# Minibinder variants against an HxlR-type helix-turn-helix protein

The target was an HTH hxlR-type domain-containing protein from Bacteroidota, possibly one domain of a longer chain. Its binding site was a largely helical, hydrophobic surface bordered by charged residues.

Target sequence: MQNFHHNAVCPVRDILSHLSSKWAMLILITLDANQTMRFSDIQKSIGDISQRMLTVSLRALEADGLVNRKVYPEVPPRVEYCLTERGDSLIPCIQGLVNWALTHMPQILEERKGREFL

Starting binder sequence: SPDDYEGTEAYYEFFEIVATYRLLQMLKEGGSVSKEEVRELAREIAKAFKVSEARAERALFEILRRAQQ

The two are predicted to dock like this:
Amino acid sequence: MQNFHHNAVCPVRDILSHLSSKWAMLILITLDANQTMRFSDIQKSIGDISQRMLTVSLRALEADGLVNRKVYPEVPPRVEYCLTERGDSLIPCIQGLVNWALTHMPQILEERKGREFL
Amino acid sequence: SPDDYEGTEAYYEFFEIVATYRLLQMLKEGGSVSKEEVRELAREIAKAFKVSEARAERALFEILRRAQQ
Repeated sequence: MQNFHHNAVCPVRDILSHLSSKWAMLILITLDANQTMRFSDIQKSIGDISQRMLTVSLRALEADGLVNRKVYPEVPPRVEYCLTERGDSLIPCIQGLVNWALTHMPQILEERKGREFL
Repeated sequence: SPDDYEGTEAYYEFFEIVATYRLLQMLKEGGSVSKEEVRELAREIAKAFKVSEARAERALFEILRRAQQ
């Protein structure tokens, strides 16, 4: 079976849908700021993410090659997470979205208010 | 009030991303974040998300507290 066929889910859209998750962006931002972190440190930093949601999110980011999981064979095993080079390359994109929102949302919200009265 | 959009889930999700990114960047660049810097960021965020400055400030201090644990 070839990787290309009709009606296949677009791989770019699939990756973008994972990144549209609040949790994915928060994890990437957190790892960018702190370099290497354990699971519990990430959870504490984000604050309101459940253990299950953090697990699912980290697995998705690892599968997309955005996050490395490093396992050190201690007793018990020590597990740490960091951004890959590919994950690092997304940080300027996230910064662009943040700056865009701060620049444009005040006017967007004002324009929505005007439309509600028309 | 008809001009209050602060309850929408989408705005709250992006609010936290924006607030977290800006605070973590400030910590990375300056090593610490002053109360005046938090207040300035709260005013900027409040305009972008149509939330009160006080609410933005409380959220920012909570994010900062978690980041420094």

All structures were modeled, and the effects on binding were estimated from them without experimental testing. Each mutant was made from and compared with the baseline, the best design up to that point.

## The first helix and the hydrophobic surface

Thr20Tyr + Tyr21Leu replaced a binder threonine that touched target Leu26 and a tyrosine that lay against target Ile29, Gln95 and Val98. The pair was computed to be strongly unfavorable. Tyr20 gained hydrogen bonds to target Thr30 and Ser45, but Leu21 lost one to Gln95, and binder Glu16 and Ile17 left Leu26. Bulk at position 20 may have displaced the helix.

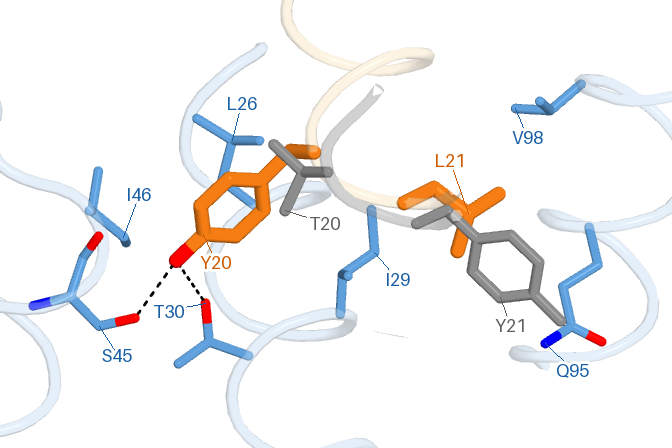
Thr20Tyr + Tyr21Leu near target Leu26, Ile29, Ser45 and Gln95, with old side chains gray, new ones orange and target residues blue. These views use one predicted model apiece and draw its polar contacts as dashes; the text counts only contacts that most of the models share.

In Phe14Leu + Glu29Asn, the original phenylalanine rested on target Leu97 and Ala101, while the loop glutamate had no lasting partner. This mutant was computed to be favorable and became the baseline. Leu14 kept both contacts and added target Met105, and Asn29 grazed target Ala33. Leucine may have fitted this hydrophobic patch better, though neither mutation was tested alone.

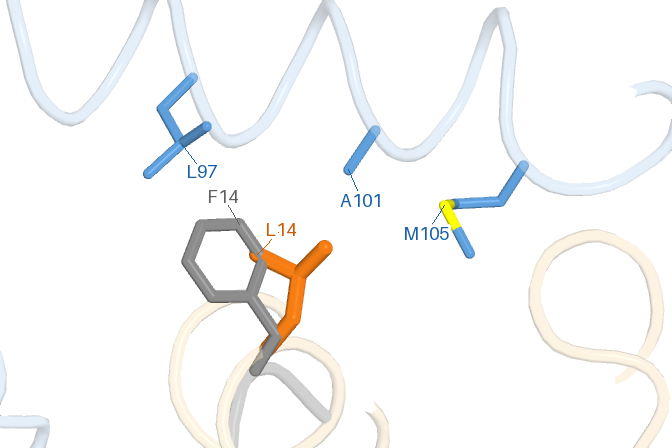
Phe14Leu beside target Leu97, Ala101 and Met105.

Thr20Arg + Phe49Leu altered the binder's contacts with target Leu26 and Met105, respectively. The computed effect was very unfavorable. Leu49 kept Met105, and Arg20 hydrogen-bonded to the target backbone at Ser45 and Ile46. Binder Arg66 lost its own bond to Ser45, suggesting competition between the arginines.

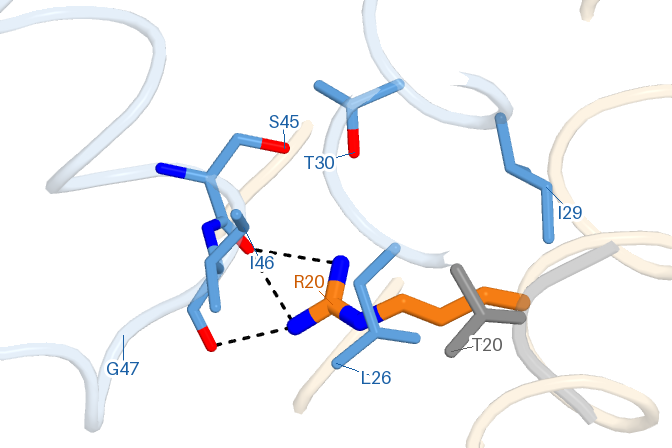
Thr20Arg near target Leu26, Ser45 and Ile46.

## The hydrophobic surface and flanking loops

Lys50Met removed a binder loop lysine that touched target Pro106 and Leu109 and formed a salt bridge with Glu110. It was computed to be neutral and was not kept. Met50 lay against target Leu109 and Lys113, perhaps offsetting the lost charge pair with packing.

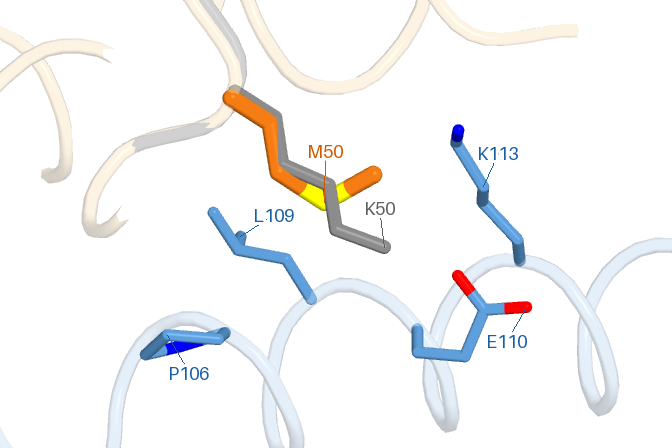
Lys50Met among target Pro106, Leu109, Glu110 and Lys113.

Tyr11Phe + Ala48Ile changed a first-helix tyrosine on target Met105 and Leu109 and a second-helix alanine on target Leu102 and Pro106. Together they were computed to be strongly unfavorable. Phe11 retained only Leu109. Ile48 kept the alanine's partners, but binder Arg22 lost target Val98 and Leu102, possibly through crowding.

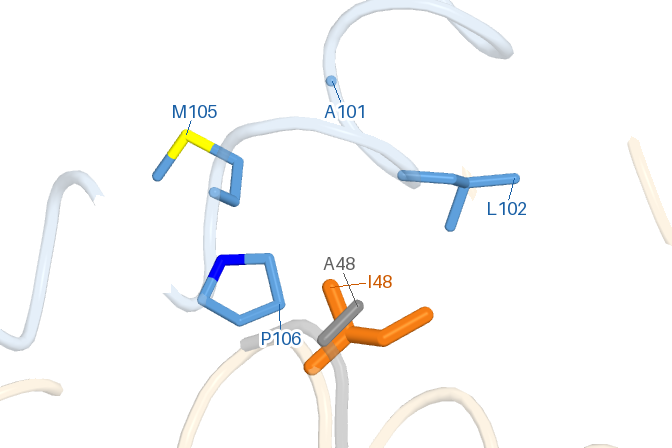
Ala48Ile facing target Leu102, Met105 and Pro106.

Before Ile17Val + Tyr21Phe, the isoleucine contacted target Lys22 and Met25, and the tyrosine target Ile29, Gln95 and Val98. Computed binding was essentially unchanged, so the baseline stood. Val17 added target Leu26 and Phe21 added target Ile94. These conservative mutations apparently preserved the hydrophobic fit.

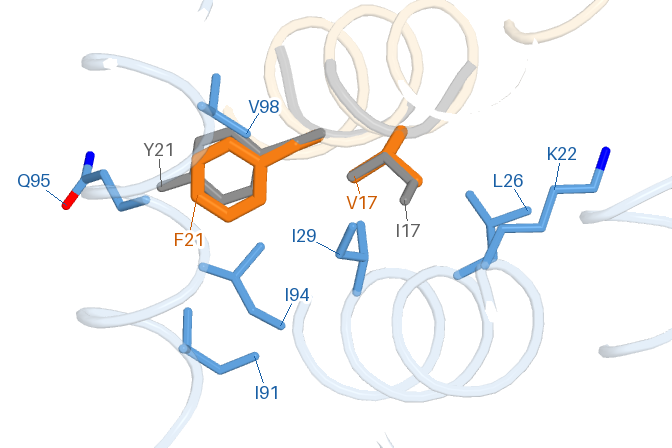
Ile17Val + Tyr21Phe with target Lys22, Leu26, Ile29, Ile94 and Val98.

Ser32Glu affected a binder loop residue with no stable target contact, and was computed to be neutral. The glutamate found no partner either, which probably explained the result.

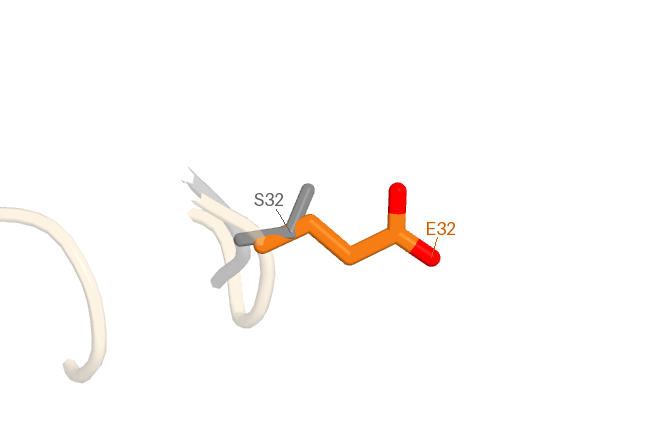
Ser32Glu, with no target residue near enough to show.

Lys28Asn + Gln69His replaced a loop lysine that touched target Ala33 and paired with Asp32, and the terminal glutamine, which met target Asp41. The computed outcome was markedly unfavorable. Asn28 only brushed Ala33, and His69 scarcely reached target Lys44. Losing the salt bridge plausibly contributed.

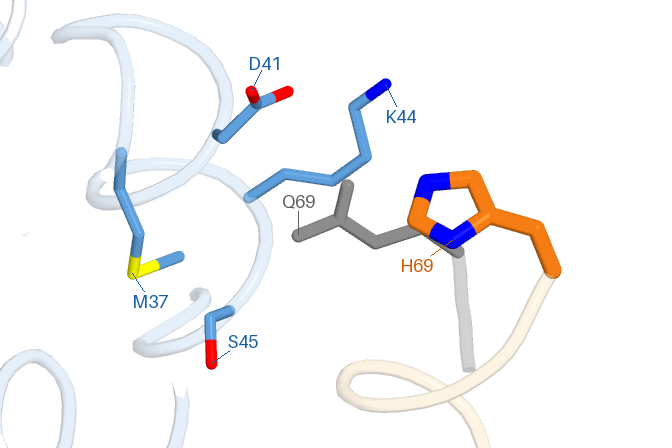
Gln69His near target Asp41 and Lys44.

Asn29Glu + Ala48Gly reverted the asparagine that grazed target Ala33 and removed the methyl group resting on target Leu102 and Pro106. It was computed to be unfavorable. Glu29 had no steady partner, and Gly48 made only glancing contacts. Glycine may have cost both packing and helix stability.

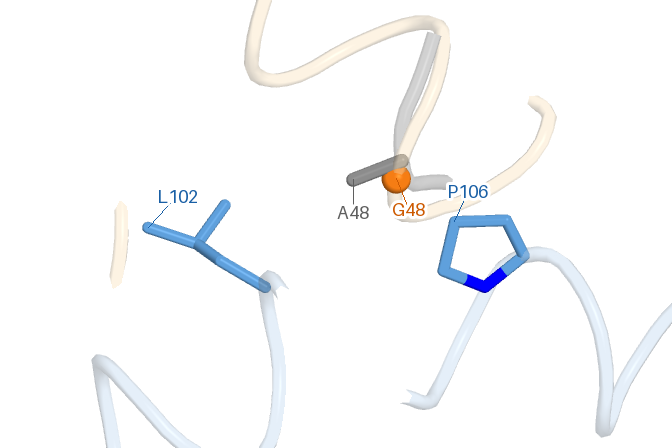
Ala48Gly opposite target Leu102 and Pro106.

## The charged rim

Glu16Gln neutralized a first-helix residue that touched target Leu26 and formed a salt bridge with Lys22, but also sat near the target's like-charged Asp48. Little change was computed, and the glutamate stayed. Gln16 hydrogen-bonded to Lys22, so reduced repulsion may have balanced reduced attraction.

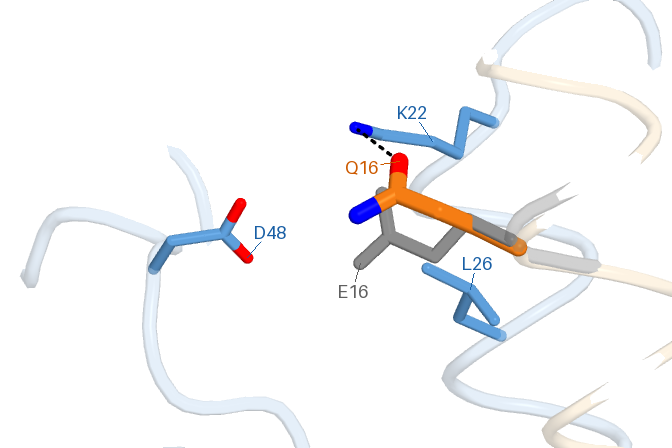
Glu16Gln with target Lys22, Leu26 and Asp48.

Tyr11Glu put an acid in place of the ring lying on target Met105 and Leu109. The mutation was computed to be favorable and was carried forward. Glu11 kept Leu109 and formed a salt bridge with target Arg112, the likely source of the gain.

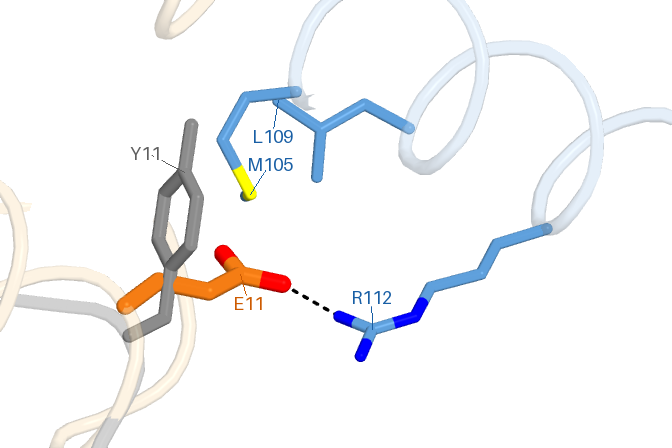
Tyr11Glu beside target Met105, Leu109 and Arg112.

Glu6Pro + Glu13Asn exchanged a loop glutamate without steady target contacts and a helical one lying against target Lys22. Computed to be favorable, the pair entered the baseline. Asn13 added a hydrogen bond to Lys22, while Pro6 stayed off the interface. Either that bond or a stiffer loop could have helped.

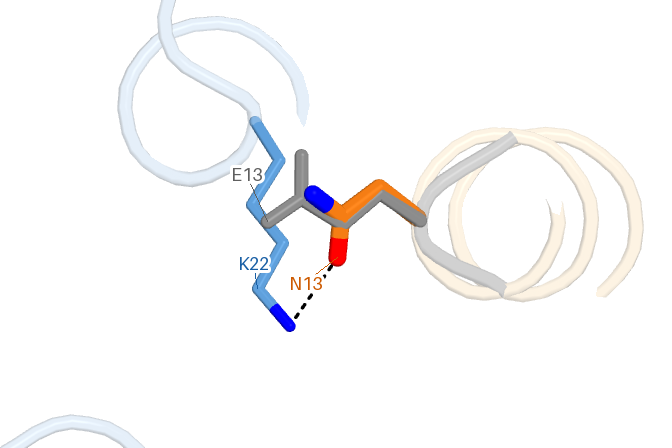
Glu13Asn next to target Lys22.

Gln25Arg lengthened a first-helix side chain that only skimmed target Asp32. Its computed effect was neutral, and it was not retained. Arg25 made a salt bridge with Asp32, which perhaps added little because binder Lys28 already paired with that acid.

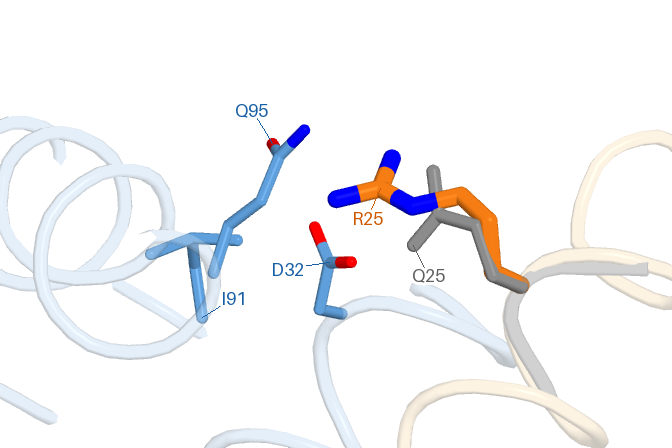
Gln25Arg near target Asp32, Ile91 and Gln95.

## The central helical contacts

Val18Phe enlarged a first-helix residue seated on target Val98 and Leu102. This was computed to be highly unfavorable. Phe18 touched Val98 and Ala101, while binder Glu11 lost its salt bridge and binder Asn13 its hydrogen bond. The ring was probably too large and shifted the helix.

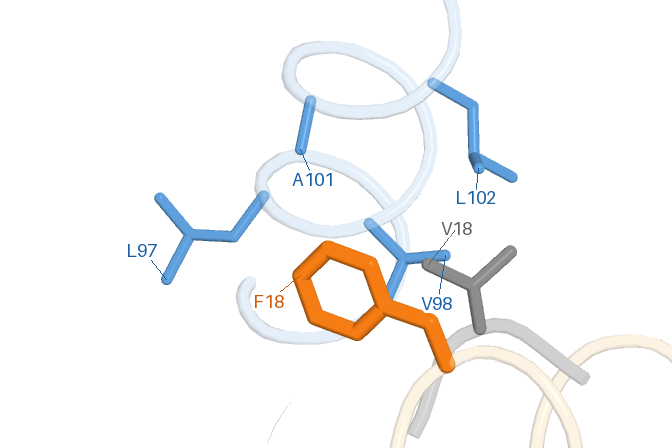
Val18Phe against target Leu97, Val98, Ala101 and Leu102.

Asn13Gln + Tyr21Ile changed the asparagine bonded to target Lys22 and the ring covering target Ile29, Gln95 and Val98. A large unfavorable effect was computed. Gln13 touched Lys22 without the hydrogen bond, and Ile21 no longer reached Gln95. Side-chain length and shape may have mattered at both positions.

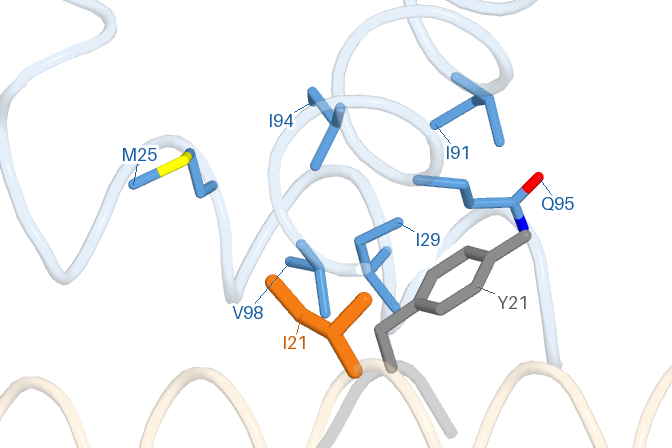
Tyr21Ile among target Ile29, Gln95 and Val98.

Tyr21Trp + Ala48Gln replaced the same ring, along with the alanine on target Leu102 and Pro106. The mutant was computed to be strongly unfavorable. Trp21 added target Ile91 and Ile94, but Gln48 lost Pro106, and binder Arg22 again left target Val98 and Leu102. Either larger residue could have disturbed the fit.

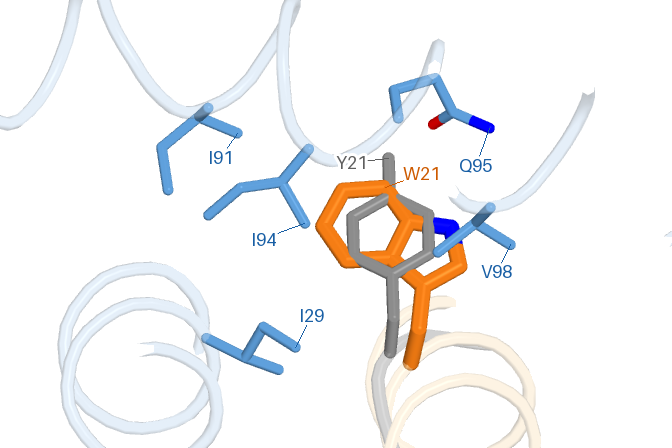
Tyr21Trp with target Ile29, Ile91, Ile94, Gln95 and Val98.

Ala48Ile alone altered that alanine's contact with target Leu102 and Pro106, and was computed to be unfavorable. Ile48 kept both partners, so the contacts did not explain the result. A β-branched residue may have suited this helix or the available space poorly.

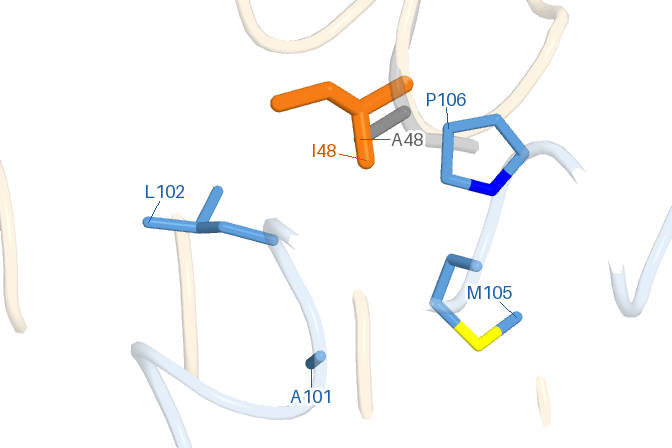
Ala48Ile beside target Ala101, Leu102, Met105 and Pro106.

Asn13Trp + Ile17Asp replaced the hydrogen-bond partner of target Lys22 and an isoleucine nestled against target Lys22, Met25 and Leu26. The computed result was very unfavorable. The binder could not be placed with confidence, leaving its new contacts unknown. A charge on a hydrophobic patch and the bulk of tryptophan were both possible causes.

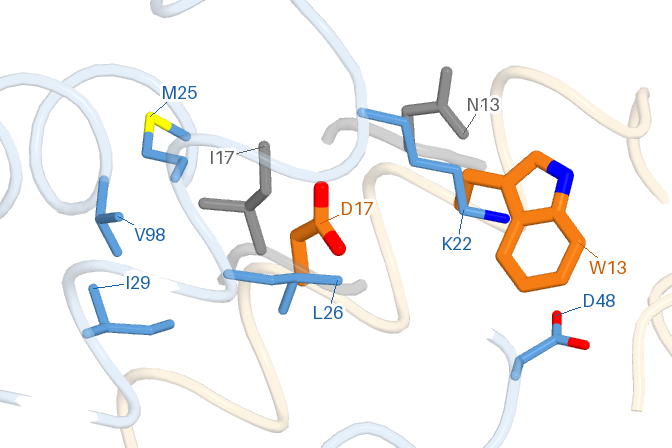
Asn13Trp + Ile17Asp with target Lys22, Met25 and Leu26.

Glu11Asp + Tyr21Phe shortened the acid contacting target Leu109 and Arg112 and took the hydroxyl from the ring on target Ile29, Gln95 and Val98. The pair was computed to be neutral, leaving the baseline in place. Asp11 lost Leu109 but kept the salt bridge, and Phe21 added target Ile91 and Ile94. Preserving the charge and the ring seemed sufficient.

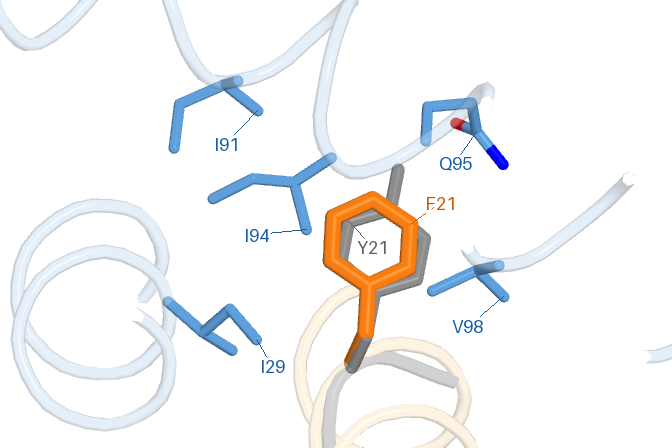
Tyr21Phe amid target Ile29, Ile91, Ile94, Gln95 and Val98.

## The whole interface

The best design carried Glu6Pro + Tyr11Glu + Glu13Asn + Phe14Leu + Glu29Asn. It was computed to be far more favorable than the start, and its interface was modeled with confidence.

Final binder sequence: SPDDYPGTEAEYNLFEIVATYRLLQMLKNGGSVSKEEVRELAREIAKAFKVSEARAERALFEILRRAQQ

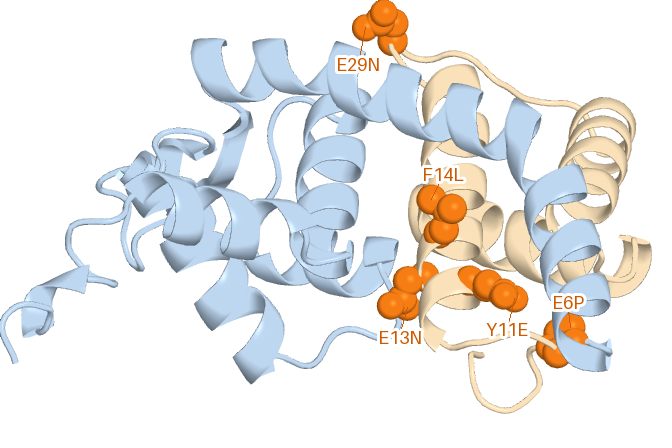
The final complex, with the target pale blue, the binder pale orange and side chains that differ from the start as orange spheres.

The predictions favored a first helix with a closely fitted hydrophobic face: leucine at binder position 14, isoleucine or valine at 17, compact valine at 18, and tyrosine or phenylalanine at 21. Small residues were preferred alongside it, with threonine at 20 and alanine at 48 on the second helix. At the rim, they favored an acid at 11 for target Arg112, asparagine at 13 for target Lys22, and lysine at 28 for target Asp32. Of these preferences, only those at 11, 18 and 48 were supported by single mutations.

The predictions argued against extra bulk at binder positions 18, 20 and 48 and, less certainly, against glycine at 48, an acid at 17, and aliphatic residues or tryptophan at 21. Additional contacts did not by themselves improve predicted binding, especially when neighboring residues lost theirs.